User: The target is an (S)-ureidoglycine aminohydrolase cupin domain-containing protein, or possibly one domain of it: MVARRTRSQVQVQASSAKAAMKIVVQRNPAEDVLKAKGVRSWPTWGCGVSKFPWTYQENETCYVLEGDVIVTPNGGEPVQIKAGDMATFPAGMSCTWDVKAPINKHYNFH

The starting binder is this nanobody: QVQLVESGGGLVQAEGSLRLSCLVSGDISPMYILGWYRQAPGKQREFVARIVHFDHTSYADSVRGRFTISKDNSKKTLYLQMGSLQPEDTAVYYCRLEDHGIYWGQGTQVTVSS

The two are predicted to dock like this:
């Protein structure tokens, strides 16, 4: 369980840290997994090498077709996601995207 | 360096339609939120609609079903199609961008007469 930041006399407790949200990664899932979820019928999105902040308003599951990105949740550890990986990003997570090679991915909000 | 310029406001009769445009100039993040806010005289600025770079949209309850937000990436333009307009929709409408920072346009006046 990750710690939550609090704000008043609980500031002695250091302005409550929002619990670091976790990116769930499944490395190179078998085609049967992709097929069962309908992944290849999802829309695609991509961008070139870049670095930018982002905050998820909804859960997103993506399957990376090409590229290499490091996504670092605020207050959390960097997570590398590459071609062949499936990742789920939780709603509410603020993070930094550091795209190391141009990315293309299927995505689905849920 | 990012600038937002609204246009398309004006005077329209109740039940009428109007389309607002917001031209986005400058380089913006690959991930962003574009939106419309409005401020009626004597009131706080309030959310109307937003669209994220993935084309996912959200609307205030008061406009859902009547307004449609969209964007044209090739023209770098955000739109707000407003239908079934009522006098209560009278306000200055502002375009807003959130990427690395928060940017606002100058606003465009919409006046709905009864």
């Amino acid at each position: 369980m990750v710690a939550r930041r609090t704000r008043s006399q609980v500031q002695v407790q250091a302005s409550s840290a929002k619990a670091a949200m976790k990116i769930v990664v499944q490395r190179n899932p078998a085609e049967d997994v992709l097929k069962a979820k309908g992944v290849r019928s999802w829309p695609t999105w991509g961008c070139g090498v870049s670095k930018f902040p982002w905050t998820y308003q909804e859960n997103e599951t993506c399957y990376v077709l090409e590229g290499d990105v490091i996504v670092t949740p605020n207050g959390g550890e960097p997570v590398q996601i590459k071609a062949g990986d499936m990742a789920t990003f939780p709603a509410g997570m603020s993070c930094t995207w550091d795209v190391k090679a141009p990315i293309n991915k299927h995505y689905n909000f849920h | 360096q990012v600038q937002l310029v609204e246009s398309g406001g004006g005077l329209v009769q109740a039940e009428g339609s109007l389309r607002l445009s917001c031209l986005v100039s400058g380089d913006i993040s690959p991930m962003y939120i574009l939106g419309w806010y409005r401020q009626a005289p004597g009131k706080q600025r309030e959310f109307v609609a937003r669209i994220v770079h993935f084309d996912h949209t959200s609307y205030a309850d008061s406009v859902r079903g009547r307004f449609t937000i969209s964007k044209d990436n090739s023209k770098k333009t955000l739109y707000l199609q407003m239908g079934s307009l009522q006098p209560e929709d009278t306000a200055v409408y502002y375009c807003r961008l959130e990427d690395h920072g928060i940017y606002w346009g100058q606003g465009t006046q919409v006046t709905v007469s009864s």

How does it sit on the target?

Reply: The prediction cannot place it with any confidence. All structures and binding effects here are a model's presumably sensible guesses, with nothing measured. Residues are numbered sequentially along each chain, without an antibody scheme. Each mutant is made from the incumbent, the best design so far, and compared with it.

User: The binder's P30, in CDR1, has no known partner. Is binding gained or reduced with P30F?

Reply: Reduced, the model predicts. Phenylalanine adds bulk and lifts proline's restraint on the backbone, but without a reliable pose neither can be blamed.

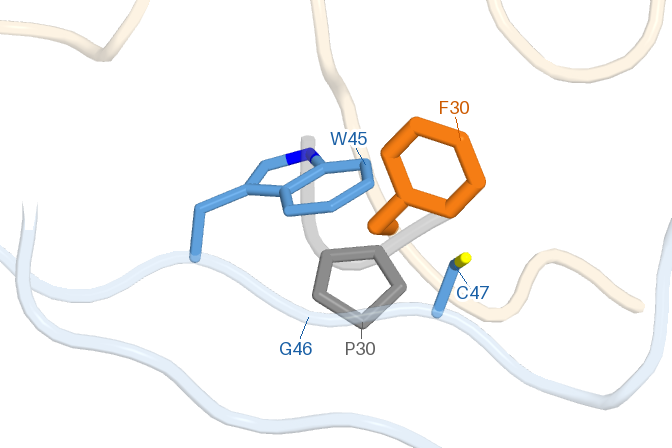
P30F beside target W45, G46 and C47, with the old side chain gray, the new one orange and target residues blue. The close-ups each come from a single predicted structure, whose polar contacts are dashed; the discussion ignores those that don't recur across predictions.

User: H53, in the binder's CDR2, is likewise unplaced. Does H53F reduce affinity for the target?

Reply: Yes, predicted affinity falls, and the pose stays uncertain. Phenylalanine keeps a flat ring but lacks histidine's hydrogen-bonding nitrogens, which may matter.

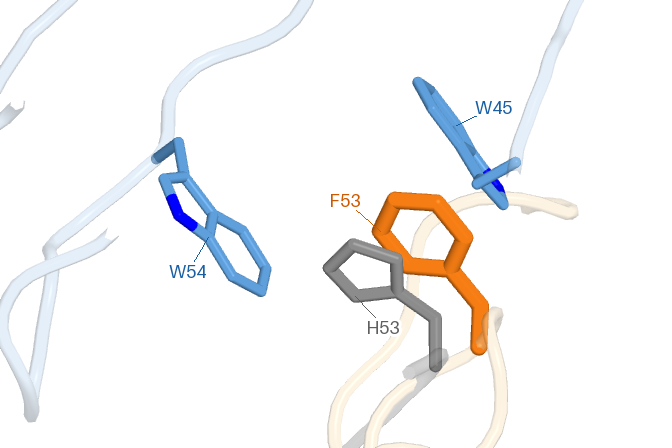
H53F with target W45 and W54.

User: Back in CDR1, M31 has no dependable contacts. Could M31K cost the binder some grip?

Reply: Yes, the modelled grip loosens, with still no settled pose. Lysine is long and flexible like methionine, so its charge is a plausible culprit.

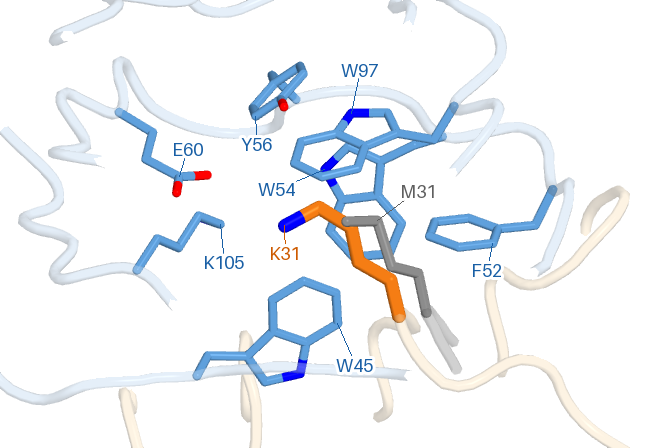
M31K among target residues including W45, F52, W54 and W97.

User: Its neighbor Y32 has none either. Should Y32K be considered a downgrade from the incumbent?

Reply: Yes, a predicted downgrade. An aromatic ring gives way to a charged chain, but there is no trustworthy interface to explain the result.

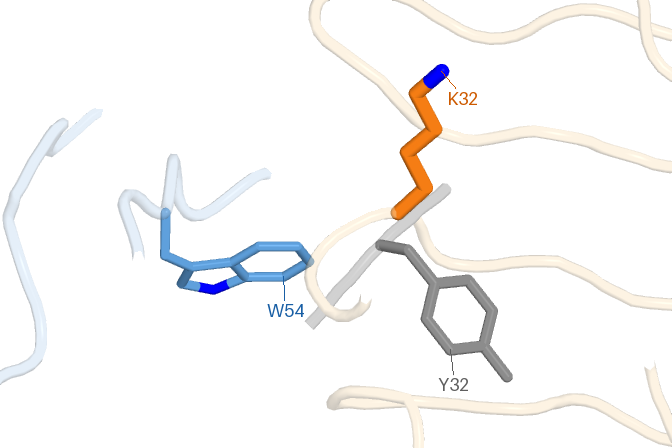
Y32K next to target W54.

User: I33 is also in CDR1, with no established contacts. Does the I33R mutant hold on more tightly?

Reply: Seemingly not; its computed grip weakens and its placement remains unclear. A long, charged arginine may be a poor substitute for a compact hydrophobic residue.

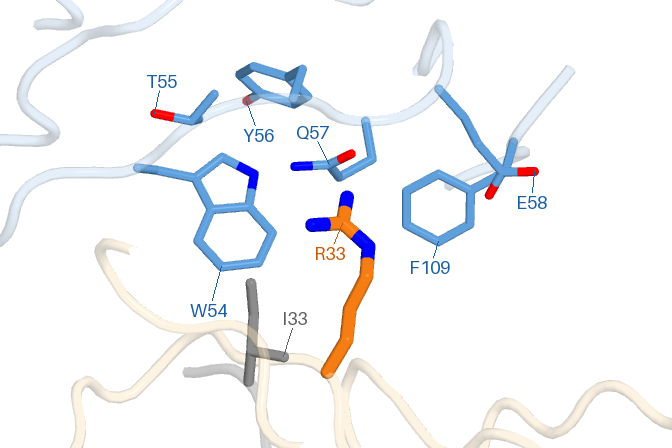
I33R with target W54, T55, Y56, Q57, E58 and F109.

User: True or false: replacing the still unplaced M31 through M31I would favor binding.

Reply: False; it is expected to disfavor binding, and no clear pose emerges. Isoleucine is hydrophobic too, so greasiness alone is apparently not enough.

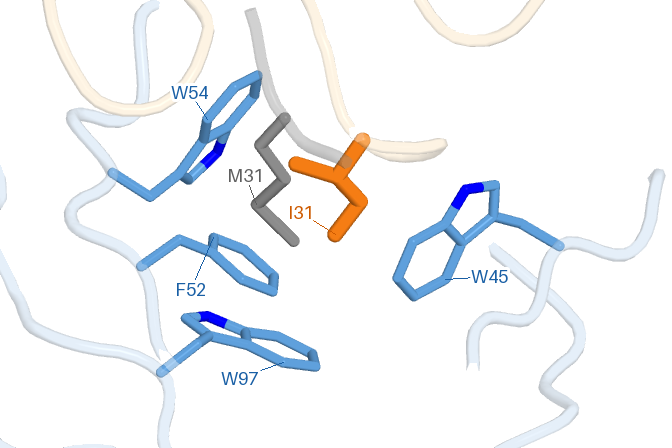
M31I with target W45, F52, W54 and W97.

User: With that same methionine, its partners unknown, is binding gained or reduced by M31W?

Reply: Reduced in the prediction, again without a credible pose. Charged, branched and bulky replacements all trail methionine, hinting that a slim, neutral chain suits this position.

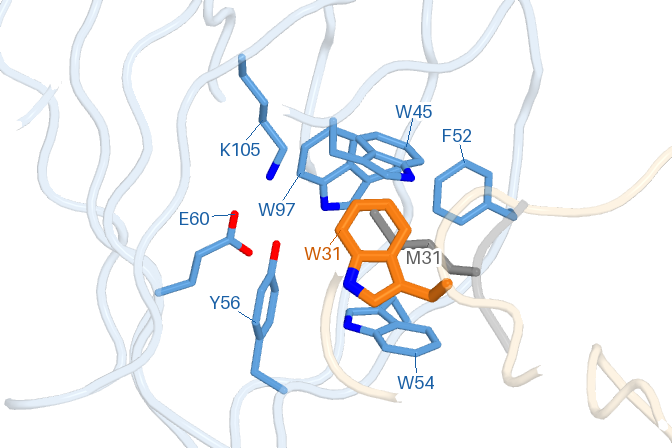
M31W amid target residues including W45, F52, W54 and W97.

User: In CDR3, neither H100 nor I102 has an assigned partner. Do H100D and I102V together reduce affinity?

Reply: No, they raise the predicted affinity, and this mutant becomes the incumbent. A pose now emerges, in which D100 grazes the target's R4 and V102 makes no lasting contact. Such sparse contacts hardly explain the gain, and since the mutations arrive together, neither can take the credit.

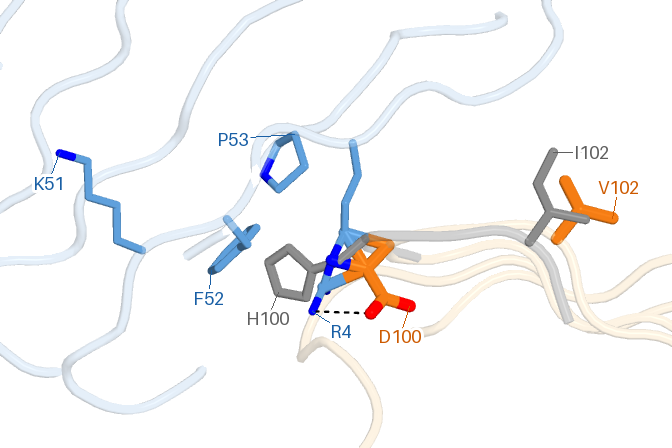
H100D and I102V with target R4, K51, F52 and P53.

User: In this pose, the binder's M31 nestles against target W45, F52, W54 and W97. Could M31V cost it some grip?

Reply: Yes, the modelled grip loosens sharply and the pose dissolves into uncertainty. Those strand residues form an aromatic cluster, which methionine's pliable chain and polarizable sulfur suit well. Valine is probably too short and stiff to fill it.

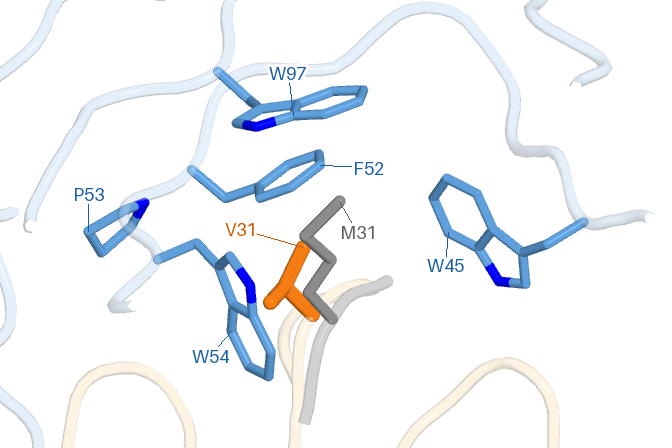
M31V with target W45, F52, P53, W54 and W97.

User: The binder's H53 rests against target W45 and W54. Is H53V a downgrade from the incumbent?

Reply: Yes, the prediction shows a large one, with no reliable pose left. Valine offers neither a flat face to the tryptophans nor a polar edge. Since phenylalanine also fares worse, histidine's size or polarity may count along with its ring.

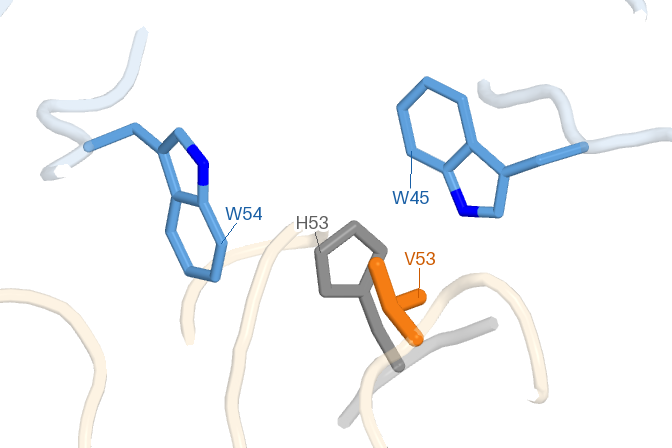
H53V beside target W45 and W54.

User: H56, in the binder's CDR2, hydrogen-bonds to target E58 and leans on F109. Does the H56D mutant hold on more tightly?

Reply: Seemingly yes, by a wide computed margin, and it takes over as incumbent. The binder adopts a different pose, with D56 lying against target P43 and Y107 and hydrogen-bonding to Y107. Aspartate would be repelled by E58 but is a good acceptor for a tyrosine hydroxyl, which may favor the new arrangement. The gain could come from the whole repositioned interface.

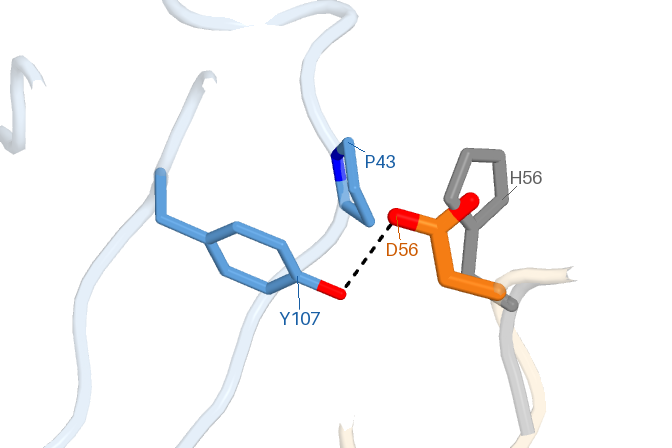
H56D with target P43 and Y107.

User: The binder's Y32 only brushes target W54. True or false: Y32Q would favor binding.

Reply: False; predicted binding is about the same, so the incumbent stays. Q32 also just brushes W54. The binder's P30 gains a backbone hydrogen bond to target W45, while its F54 loses packing with W45 and its D99 with W54. These shifts may cancel, and the tyrosine ring seems dispensable here.

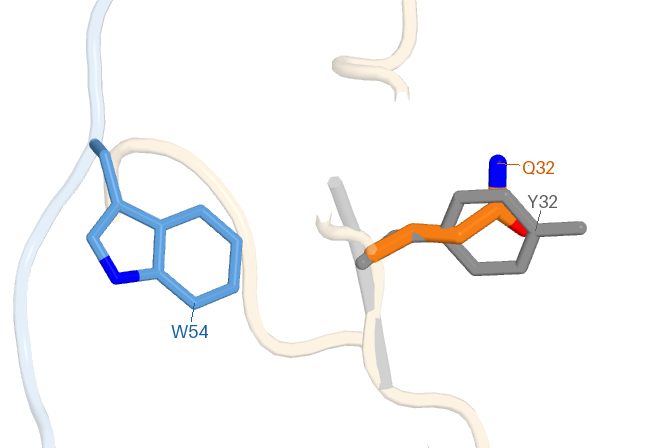
Y32Q next to target W54.

User: D99, in the binder's CDR3, lies against target W54 and shares a backbone-to-backbone hydrogen bond with T55. Is binding gained or reduced with D99K?

Reply: Gained, according to the model, and the mutation is carried forward. K99 keeps the backbone bond, which needs no particular side chain, but gives up the packing on W54. The binder's S29 also comes away from target F52. The contacts do not explain the improvement; reversing the charge might help, but no new salt bridge appears.

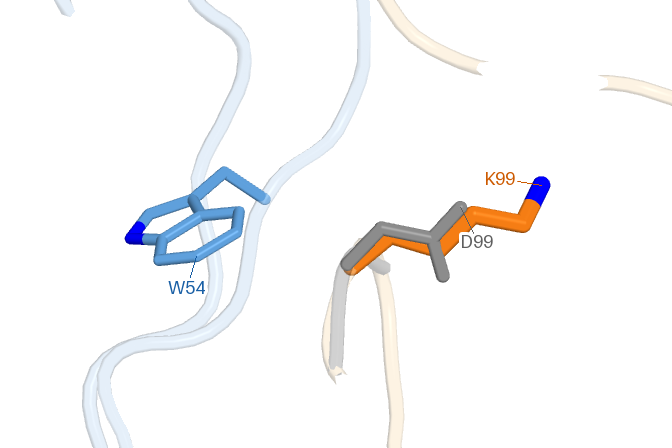
D99K beside target W54.

User: The binder's V52, in CDR2, sits against target Y107 and F109. Does V52H reduce affinity?

Reply: Yes, computed affinity drops steeply. H52 finds no stable partner and the pose shifts. The binder loses packing of I33 on target F109 and H53 on Y107, along with the salt bridge from R50 to E58. New packing of its P30 on target W45, H53 on W54 and F54 on Y107 does not compensate. A larger, polar ring likely cannot fit where valine tucks against the aromatics.

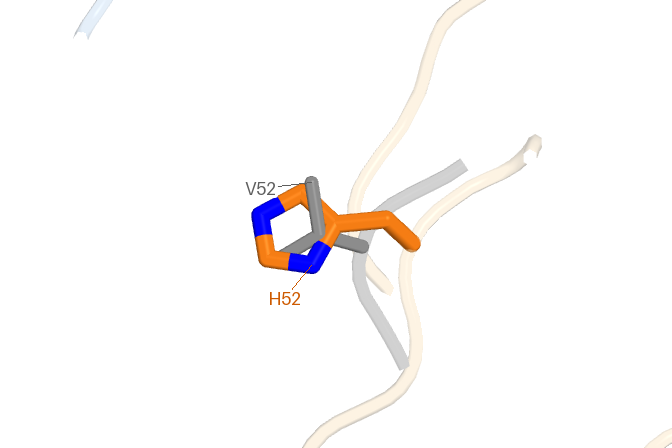
V52H, with no target residue near enough to be drawn.

User: The binder's D56 touches target P43 and Y107, with that hydrogen bond to Y107. Could D56L cost some grip?

Reply: Yes, the predicted grip slackens. Leucine still meets P43 and Y107, but its side chain cannot hydrogen-bond, and the binder's F54 slips off target W45. Because leucine roughly resembles aspartate in shape, the comparison suggests that the polar bond contributes something packing cannot replace.

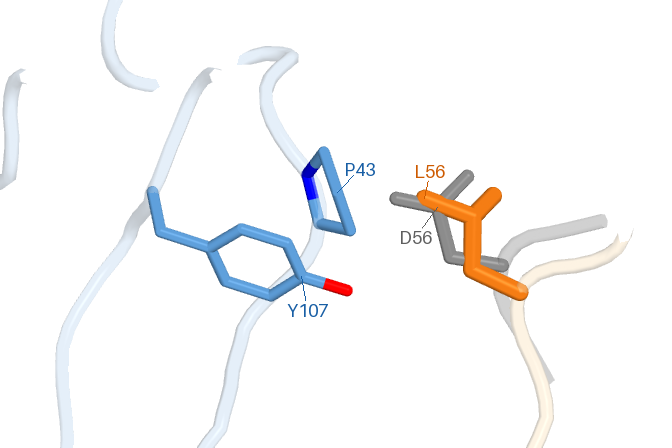
D56L with target P43 and Y107.

User: The binder's I33 presses on target W54 and F109. Should I33V count as a downgrade?

Reply: No, the model makes it essentially a lateral move, and the incumbent is retained. One carbon shorter, valine only skims both rings. Close packing here seems to add little, though the earlier arginine result cautions against a long, charged chain.

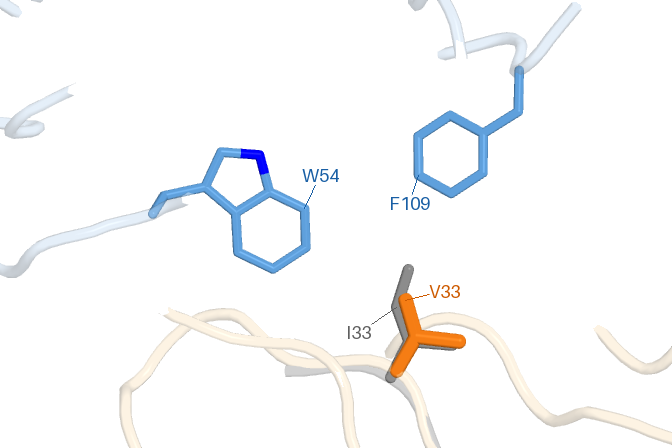
I33V with target W54 and F109.

User: The binder's R50, in CDR2, forms a salt bridge with target E58. Does the R50A mutant hold on more tightly?

Reply: Seemingly not; the modelled hold is far weaker, and the binder can no longer be placed reliably. Alanine has neither the reach nor the charge to pair with that loop glutamate. The salt bridge probably helps fix the binder's orientation beside the aromatic surface.

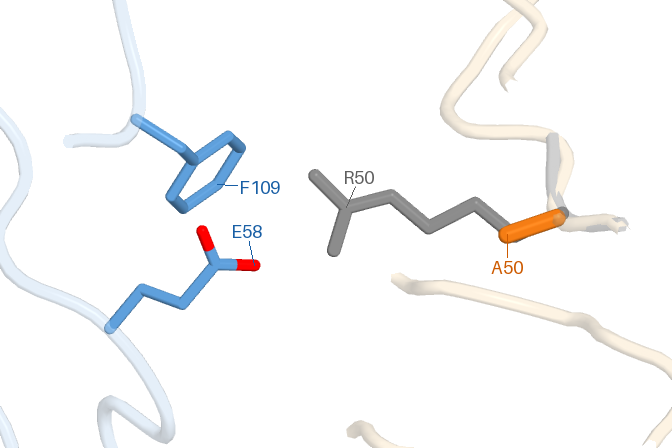
R50A with target E58 and F109.

User: The binder's H53 now lies against target W45 and Y107. True or false: H53I would favor binding.

Reply: False; it is predicted to disfavor binding strongly, leaving no dependable pose. Isoleucine is larger than valine but is likewise branched and nonpolar. Taken with phenylalanine, these results suggest that the position prefers histidine's small, flat, polar ring to a purely hydrophobic side chain.

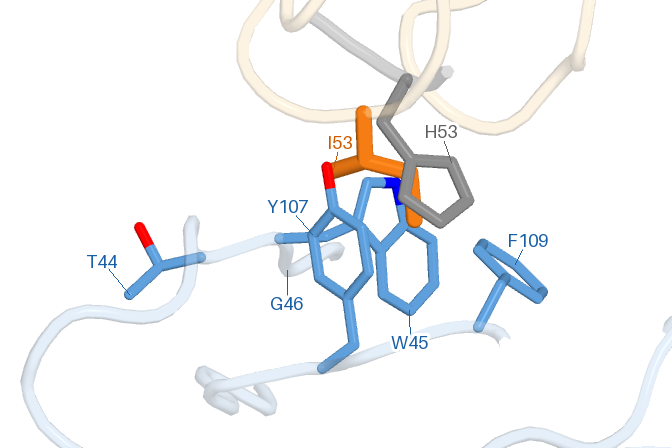
H53I with target T44, W45, G46, Y107 and F109.

User: E98, in the binder's CDR3, rests on target Q57. Is binding gained or reduced with E98D?

Reply: Neither; the prediction is about unchanged, and the incumbent stands. D98 keeps both the charge and the contact with Q57, so this loop contact apparently tolerates a shorter chain.

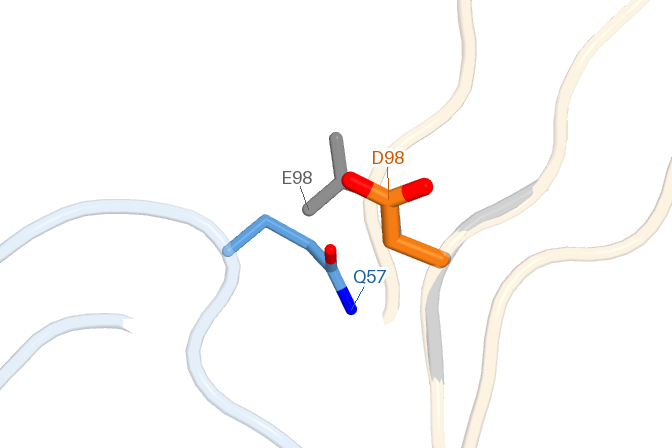
E98D next to target Q57.

User: Which design comes out best overall?

Reply: The one carrying H56D, D99K, H100D and I102V: QVQLVESGGGLVQAEGSLRLSCLVSGDISPMYILGWYRQAPGKQREFVARIVHFDDTSYADSVRGRFTISKDNSKKTLYLQMGSLQPEDTAVYYCRLEKDGVYWGQGTQVTVSS

Its predicted binding is far better than the starting design's, and its interface is modelled with confidence.

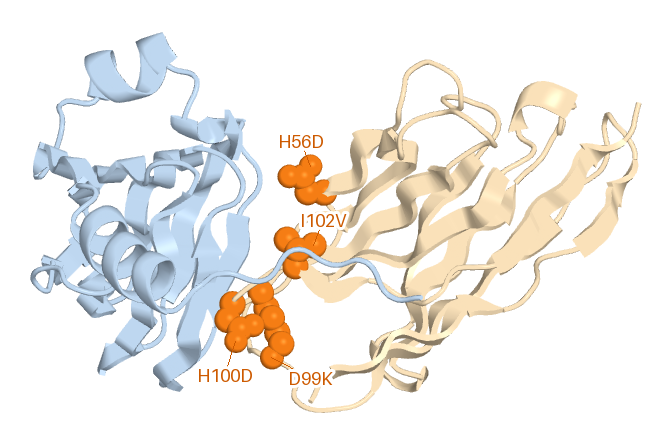
The whole final complex, with the target pale blue, the binder pale orange and the side chains that differ from the start as orange spheres.

User: What does this target want from a binder?

Reply: The predictions favor well-fitted side chains on its aromatic strand surface, with polar anchors alongside. In CDR1, that means a slender, neutral M31 among target W45, F52, W54 and W97, with P30 against C47 and F52. Binder position 33 takes isoleucine or valine near target W54 and F109.

In CDR2, they favor a small hydrophobic V52 against target Y107 and F109, and the polar ring of H53 against W45 and Y107. The binder's F54 also touches W45, though it is never varied. The likely anchors are the positive R50, paired with target E58, and the acceptor D56, bonded to Y107.

CDR3 uses its backbone, with both K99 and D100 hydrogen-bonding to target T55. In the final pose D100 also rests on target P53, while E98 and V102 meet Q57. Lysine is preferred over aspartate at binder position 99 for unclear reasons, and the separate contributions of D100 and V102 are unknown. There is some latitude at 98, for aspartate, and at 32, for glutamine.

The largest predicted losses come from shortening M31 to valine, putting histidine in place of V52, swapping H53 for a branched aliphatic residue, or removing the R50 side chain. The predictions also discourage leucine at 56 and, on the weaker evidence of uncertain poses, phenylalanine at 30 or 53, isoleucine or tryptophan at 31, and long positive side chains at 31 through 33.